A binder for this site on a nuclear transport factor 2 family protein from Hymenobacter faced a problem of mixed chemistry. Hydrophobic side chains lay among acidic ones, and the surrounding strands and loops exposed backbone groups that would need new partners once water was displaced.

Target sequence: MEKEVVAVRDLIVQQAKHFLTEAGAFYPFGALLKTDGSLALIGIEDAEDVEPAKMVERLERQVWEQLAGGEALVGGIGVDLILRFSAETAPTDAVHIRLLAHYGYAIDYFITYRLAEDRLICDPLFDNEGTLTLE

Starting minibinder, 75 residues: MTKQERKDLLAEVLIEYFKDSSEEEKRLGRKLFRNLTHGVNLDSDEAVEKAIERMRFEFGQFLNPDENSGMTAFF

Co-folded model of the target and the binder:
């Protein structure tokens, strides 16, 4: 399961970096590792009419449905948001990656980033317990 | 009220909260604004009023964090 989780996480990171490089921001999206071994990106219908928080809710429901139906091994959701680490620190842009698997498994990863005029700078990925993960 | 007038009402909230902010805070405020107003039904006064209420809450939390808060996230 660890390799499968990493595969979905890496796909989400790759796609998020692509969106940030091309557009400077992105709306929530999902990804699946299907039981046939293929990776797929997922979105929601009529996203232009749906607020981002509802997009996340719908994507998470879709991922759980795919897991419960035996159609996917792992799913995840990528979110563009702003983090503040404490009241005394400045807020920063970040990507949030939530990875989901069978039996209620869930883990959160974060990447803080900065956009210079012509480039994206990403910091090391860390999990929701604050542990840095080298990329 | 026209769609543009409703858009202007929403934008006035952003300006109200961030007019004295640093340029980086203004940039982040625009990001929050985009997310908070995305998908809002501009043909509905109720939807716009709810969006304004949400913006005031979220902008307040963003600009005036609770001193005891740990890591917090904003859309």
């Amino acid at each position: 399961m660890e390799k499968e989780v990493v595969a979905v996480r890496d796909l989400i990171v790759q796609q998020a970096k692509h969106f940030l490089t091309e557009a400077g921001a992105f709306y929530p999206f999902g990804a699946l590792l299907k039981t046939d071994g293929s990776l797929a990106l997922i979105g929601i219908e009529d996203a232009e009419d749906v607020e981002p928080a509802k997009m996340v809710e719908r994507l998470e429901r879709q991922v759980w449905e795919q897991l419960a139906g035996g159609e996917a091994l792992v799913g995840g959701i990528g979110v563009d948001l702003i983090l503040r680490f404490s009241a005394e620190t400045a807020p920063t842009d970040a990507v949030h990656i939530r990875l989901l698997a069978h039996y209620g498994y869930a883990i959160d990863y974060f990447i803080t980033y900065r956009l210079a005029e012509d480039r994206l700078i990403c910091d090391p990925l860390f999990d929701n317990e604050g542990t840095l993960t080298l990329e | 009220m026209t769609k543009q007038e409703r858009k202007d009402l929403l934008a006035e909230v952003l300006i109200e909260y961030f007019k004295d902010s640093s340029e980086e805070e203004k940039r982040l405020g625009r990001k929050l604004f985009r997310n908070l107003t995305h998908g809002v039904n501009l043909d509905s006064d109720e939807a716009v009023e709810k969006a304004i209420e949400r913006m005031r809450f979220e902008f307040g939390q963003f600009l005036n964090p609770d001193e005891n808060s740990g890591m917090t996230a904003f859309f």

Nothing was measured in a laboratory: every structure and outcome was computed. Each design was built on and compared with the best so far, called the reference. All substitutions were in the binder.

The first design was K31D+F74L. K31, in helix 2, formed salt bridges with target D80 and D93, hydrogen-bonded to target Y113 and the L81 backbone, and lay against target I82. F74, in the binder's strand, paired with the I82 backbone. The design ranked far worse and could not be placed reliably. A carboxylate facing aspartates probably caused repulsion, although F74L may have contributed.

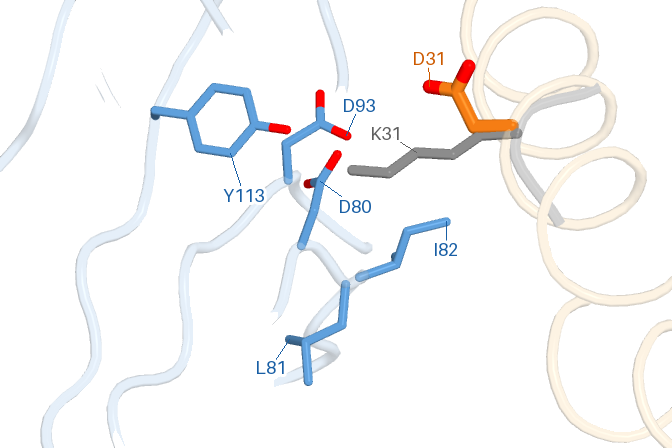
K31D laid onto the earlier pose, with the old side chain gray, the new one orange, and target D80, L81, I82, D93 and Y113 blue. Throughout, dashed lines are the polar contacts of just the one model drawn; the discussion ignores those that don't recur across predictions.

In L32F+A73S, the helix 2 leucine had rested on target I82 and the strand alanine on target L81. The pair was predicted to be neutral. F32 only grazed I82, S73 stayed against L81, and binder F62 now reached I82, perhaps an even exchange.

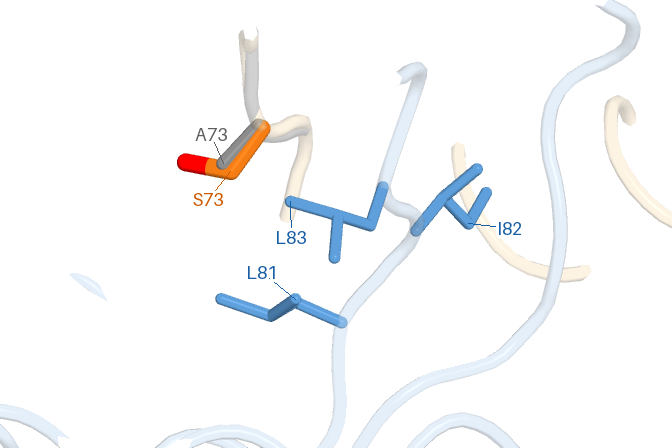
A73S beside target L81, I82 and L83.

P65I replaced a loop proline lying against target R84 and A87. The modelled interaction got much weaker. Isoleucine touched the same residues, so contacts did not explain the loss; proline's ring may have held the loop in shape.

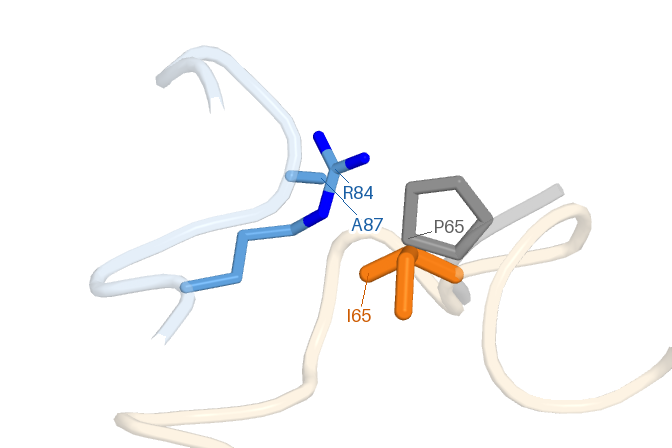
P65I with target R84 and A87.

N35V changed a helix 2 residue that touched target P52. It was predicted to be strongly deleterious. Valine kept that contact, leaving the cause unclear, though a branched, nonpolar side chain may have suited this helical position poorly.

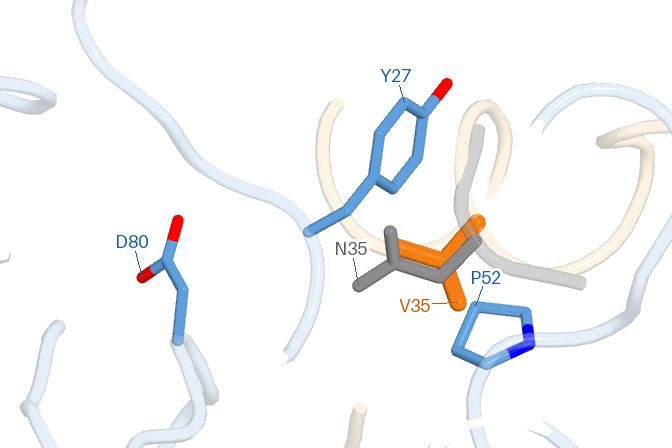
N35V near target Y27, P52 and D80.

H38R altered a loop histidine that hydrogen-bonded to target Y27 and the backbone of A47 and V50, while nestling among Y27, E48, P52 and M55. The ranking hardly moved. Arginine kept those hydrogen bonds, added one to the E48 backbone, and traded P52 and M55 for target D49 and V50. Another good donor apparently could serve here.

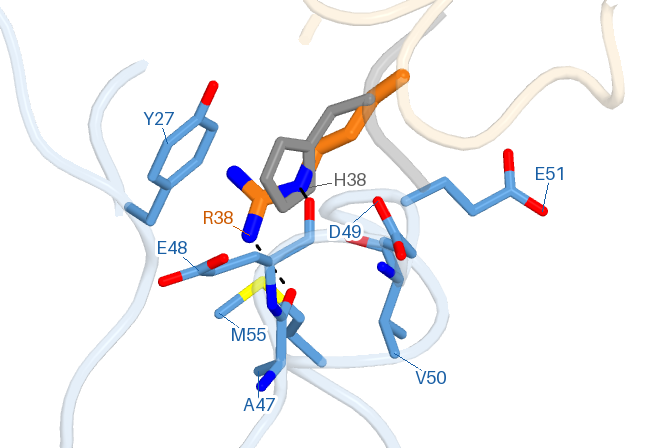
H38R with target Y27, A47, E48, D49 and V50.

K31N+A73L changed the lysine bridging target D80 and D93 and the alanine on target L81. It came out far behind in the prediction. L73 extended to target L83 and F110, but N31 merely brushed D93. The added packing seemingly could not replace the lysine's network, though neither substitution was tested alone.

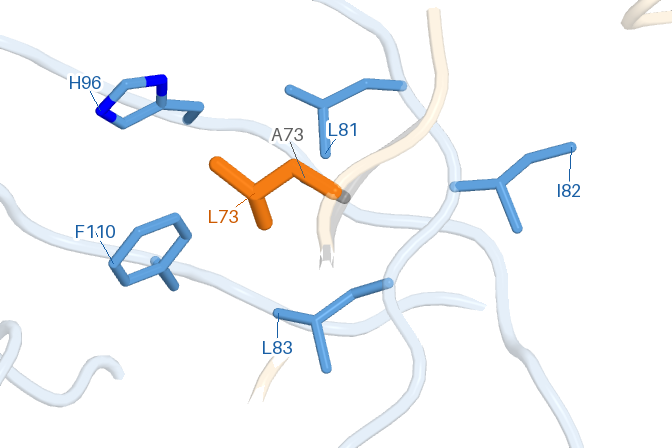
A73L among target L81, L83, H96 and F110.

L32F+F62L altered the leucine on target I82 and a helix 3 phenylalanine that touched target P91 and bonded through its backbone to target R84. This design ranked better and became the reference. Both positions kept their partners, while binder F74 gained packing with I82 and binder F75 with target P28. The strand may have settled more closely, an effect attributable only to the pair.

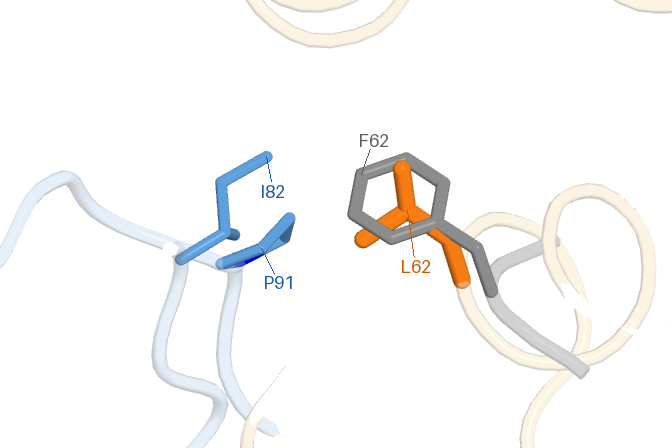
F62L beside target I82 and P91.

F57Y added a hydroxyl to a helix 3 residue with no lasting target contact. It was predicted to be harmless, presumably because tyrosine also stayed clear of the target.

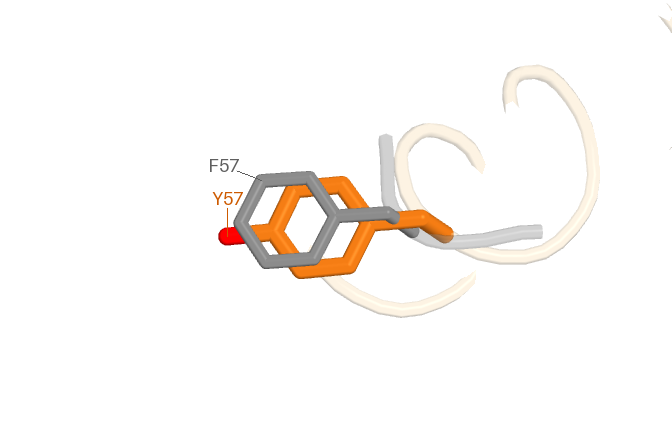
F57Y, with no target residue near enough to draw.

H38Y+L62E replaced the histidine bonded to target Y27, A47 and V50 and the leucine on target P91. The design ranked far worse, and no dependable binding geometry emerged. Tyrosine may have fitted the histidine's niche badly, and glutamate may have been too polar for the proline ring.

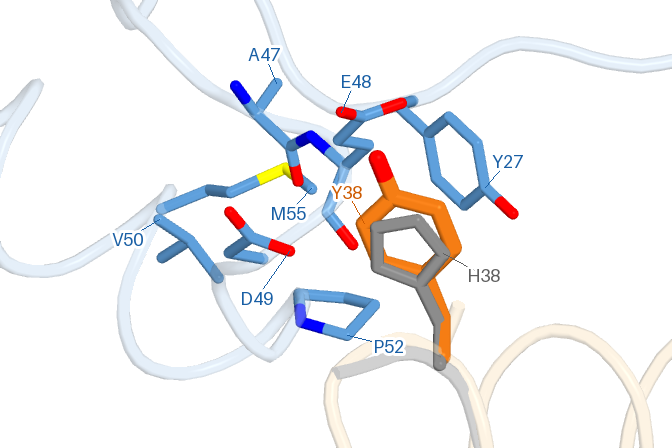
H38Y laid onto the earlier pose, near target Y27, A47, V50 and P52.

F75L shortened the binder's terminal side chain, which contacted target P28, P52, A53, V56, V79 and L81. The substitution was predicted to be beneficial and was carried forward. Leucine retained only P52, A53 and V79, so added contact was not the explanation; it may have fitted this hydrophobic patch with less strain.

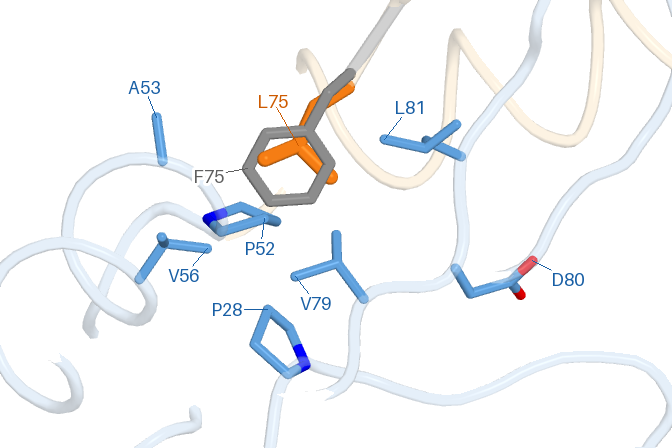
F75L among target P28, P52, A53, V56, V79 and L81.

F32L+E58Q restored leucine next to target I82 and neutralized a helix 3 glutamate that had no stable partner. The modelled interaction got stronger, making this the reference. L32 scarcely reached I82, but Q58 lay against target E135 and hydrogen-bonded to its backbone. Binder F57 and Q61 also met E135, and binder M71 reached target N128. Removing a negative charge plausibly let the target's acidic terminus approach, although the reversion could have contributed.

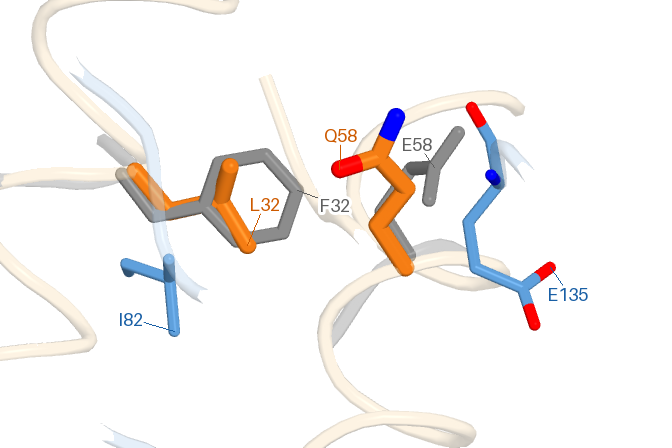
F32L+E58Q with target I82 and E135.

In F74L+L75T, the phenylalanine had lain against target I82 and E135, and the leucine against target P52, A53 and V79. The pair was predicted to be very harmful. L74 kept only backbone pairing with I82, while T75 shifted to target L81 and the E135 backbone. Lost nonpolar packing at either position could have been responsible.

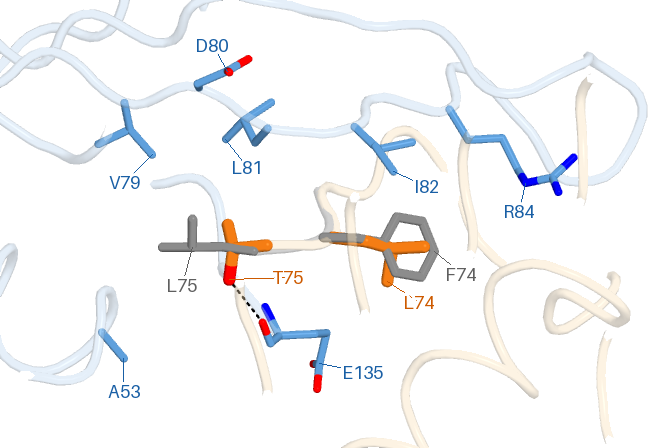
F74L+L75T near target A53, V79, L81, I82 and E135.

H38F+M71I changed the histidine beside target Y27 and a loop methionine that contacted target L83, F85, F110, N128 and L132 and paired with the F85 and T133 backbones. It fell far behind in the prediction. F38 made no hydrogen bonds; I71 kept packing only with F85 and L132 and pairing only with T133. Both losses probably mattered.

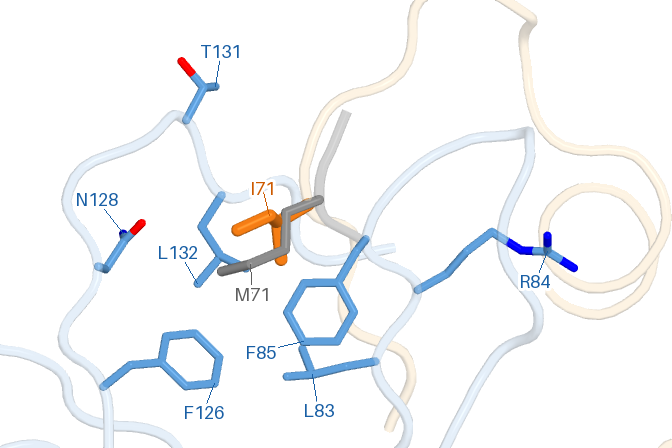
M71I among target L83, F85, N128 and L132.

M71H+T72Q replaced the same methionine and a strand threonine that paired with target R84 and touched target T133 and E135. It ranked worse. H71 contacted only target F85, and Q72 retained only the backbone pairing, suggesting a looser hold on the target's terminal segment.

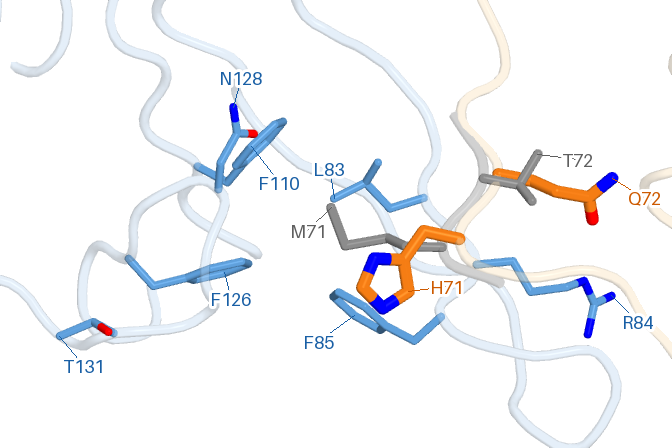
M71H+T72Q with target L83, R84, F85 and F110.

H38F alone exchanged the imidazole bonded to target Y27, A47 and V50 for a phenyl ring. The modelled interaction got weaker. Phenylalanine sat against target Y27, V50, P52 and M55 without hydrogen bonding. Given arginine's earlier neutrality, polar bonding seemed more important here than aromaticity.

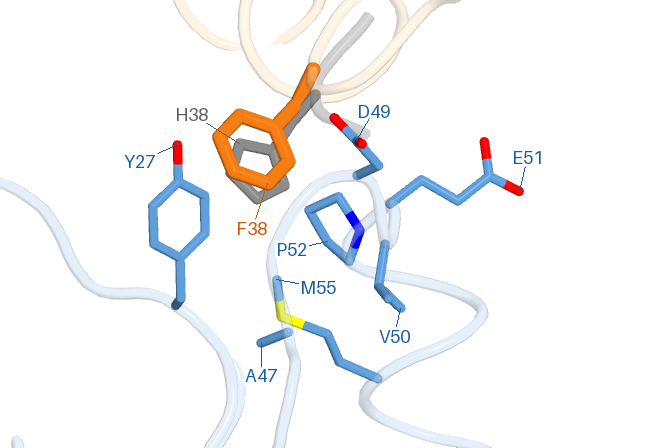
H38F beside target Y27, V50, P52 and M55.

N35E introduced an acid where asparagine touched target P52. It was predicted to be deleterious. Glutamate lost that contact and lay near target D80, which likely repelled it, although charge could not account for valine's earlier result.

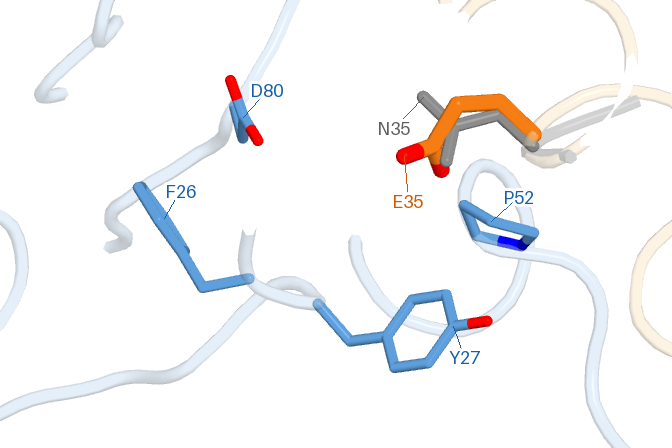
N35E near target Y27, P52 and D80.

Q58K+Q61I changed helix 3 glutamines that both touched target E135. It came out level in the prediction. Both new residues met E135 and K58 kept the bond to its backbone, while binder F57 lost contact. Lysine formed no salt bridge, perhaps explaining the lack of gain.

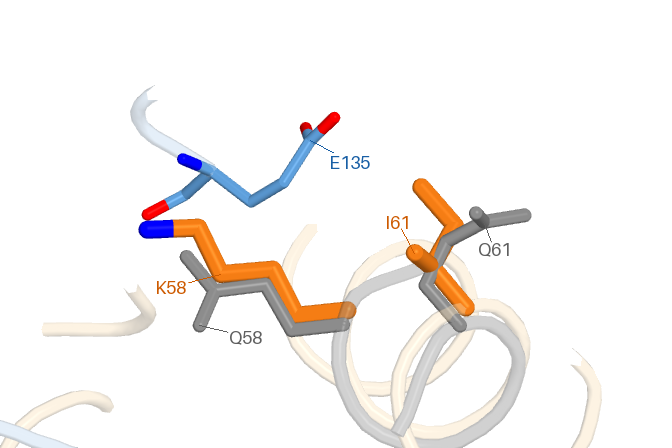
Q58K+Q61I beside target E135.

H38L+M71H altered the histidine bonded to target Y27, A47 and V50 and the methionine among target L83, F85 and F110. The modelled interaction got far weaker. L38 touched Y27 and V50 without hydrogen bonds; H71 bonded to target T131 but left L83 and F110; and binder K31 lost its hold on target L81. Each replacement probably brought the wrong polarity to its site.

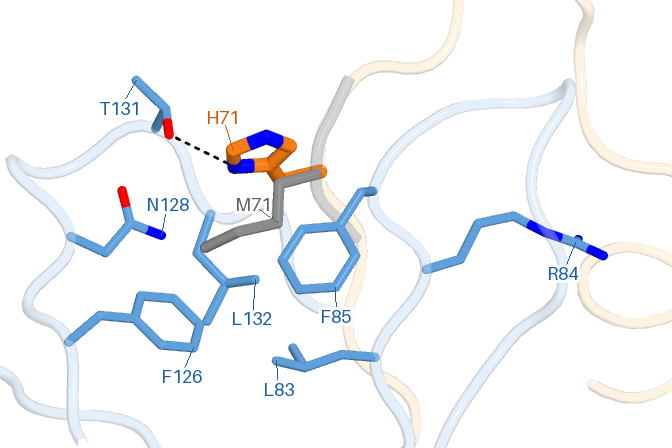
M71H near target L83, F85, T131 and L132.

R54A truncated a helix 3 arginine that formed a salt bridge with target E51. It was predicted to be neutral and was not retained. Alanine made no persistent contact, suggesting that the bridge had contributed little, as is common where water competes for charged groups.

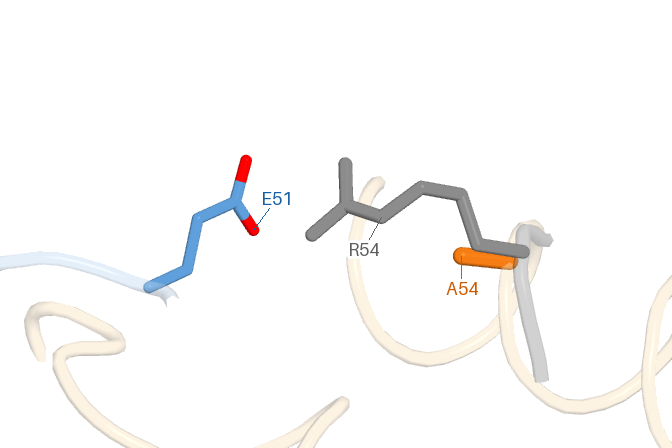
R54A with target E51.

The best design overall came from the F32L+E58Q step. It differed from the start by E58Q+F62L+F75L, ranked far better than the start, and had a confidently predicted interface.

Final sequence: MTKQERKDLLAEVLIEYFKDSSEEEKRLGRKLFRNLTHGVNLDSDEAVEKAIERMRFQFGQLLNPDENSGMTAFL

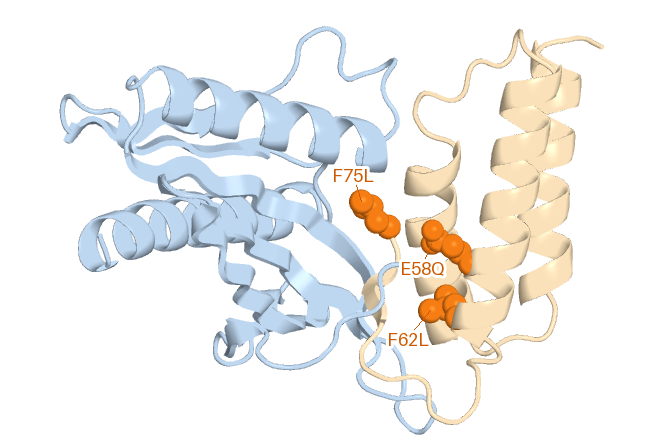
The final complex, with the target pale blue, the binder pale orange, and the side chains changed by E58Q+F62L+F75L as orange spheres.

The predictions favored a binder whose residues 71 to 74 paired with target backbone at I82, R84, F85, T133 and E135, supported by nonpolar side chains: methionine at 71, phenylalanine at 74 and leucine at 75. They also favored lysine at binder position 31, facing target D80 and D93, and histidine or arginine at 38, hydrogen-bonding to target Y27 and nearby loop backbone. Elsewhere in the binder, they preferred keeping N35 and P65, with leucine at 62 and a nonacidic donor such as glutamine at 58; R54 was dispensable. The preferences at 31, 58, 62, 71 and 74 rested on combined substitutions and were less certain. The predictions argued against acids near the target's carboxylates, nonpolar residues at binder position 38, and polar replacements in the hydrophobic contacts.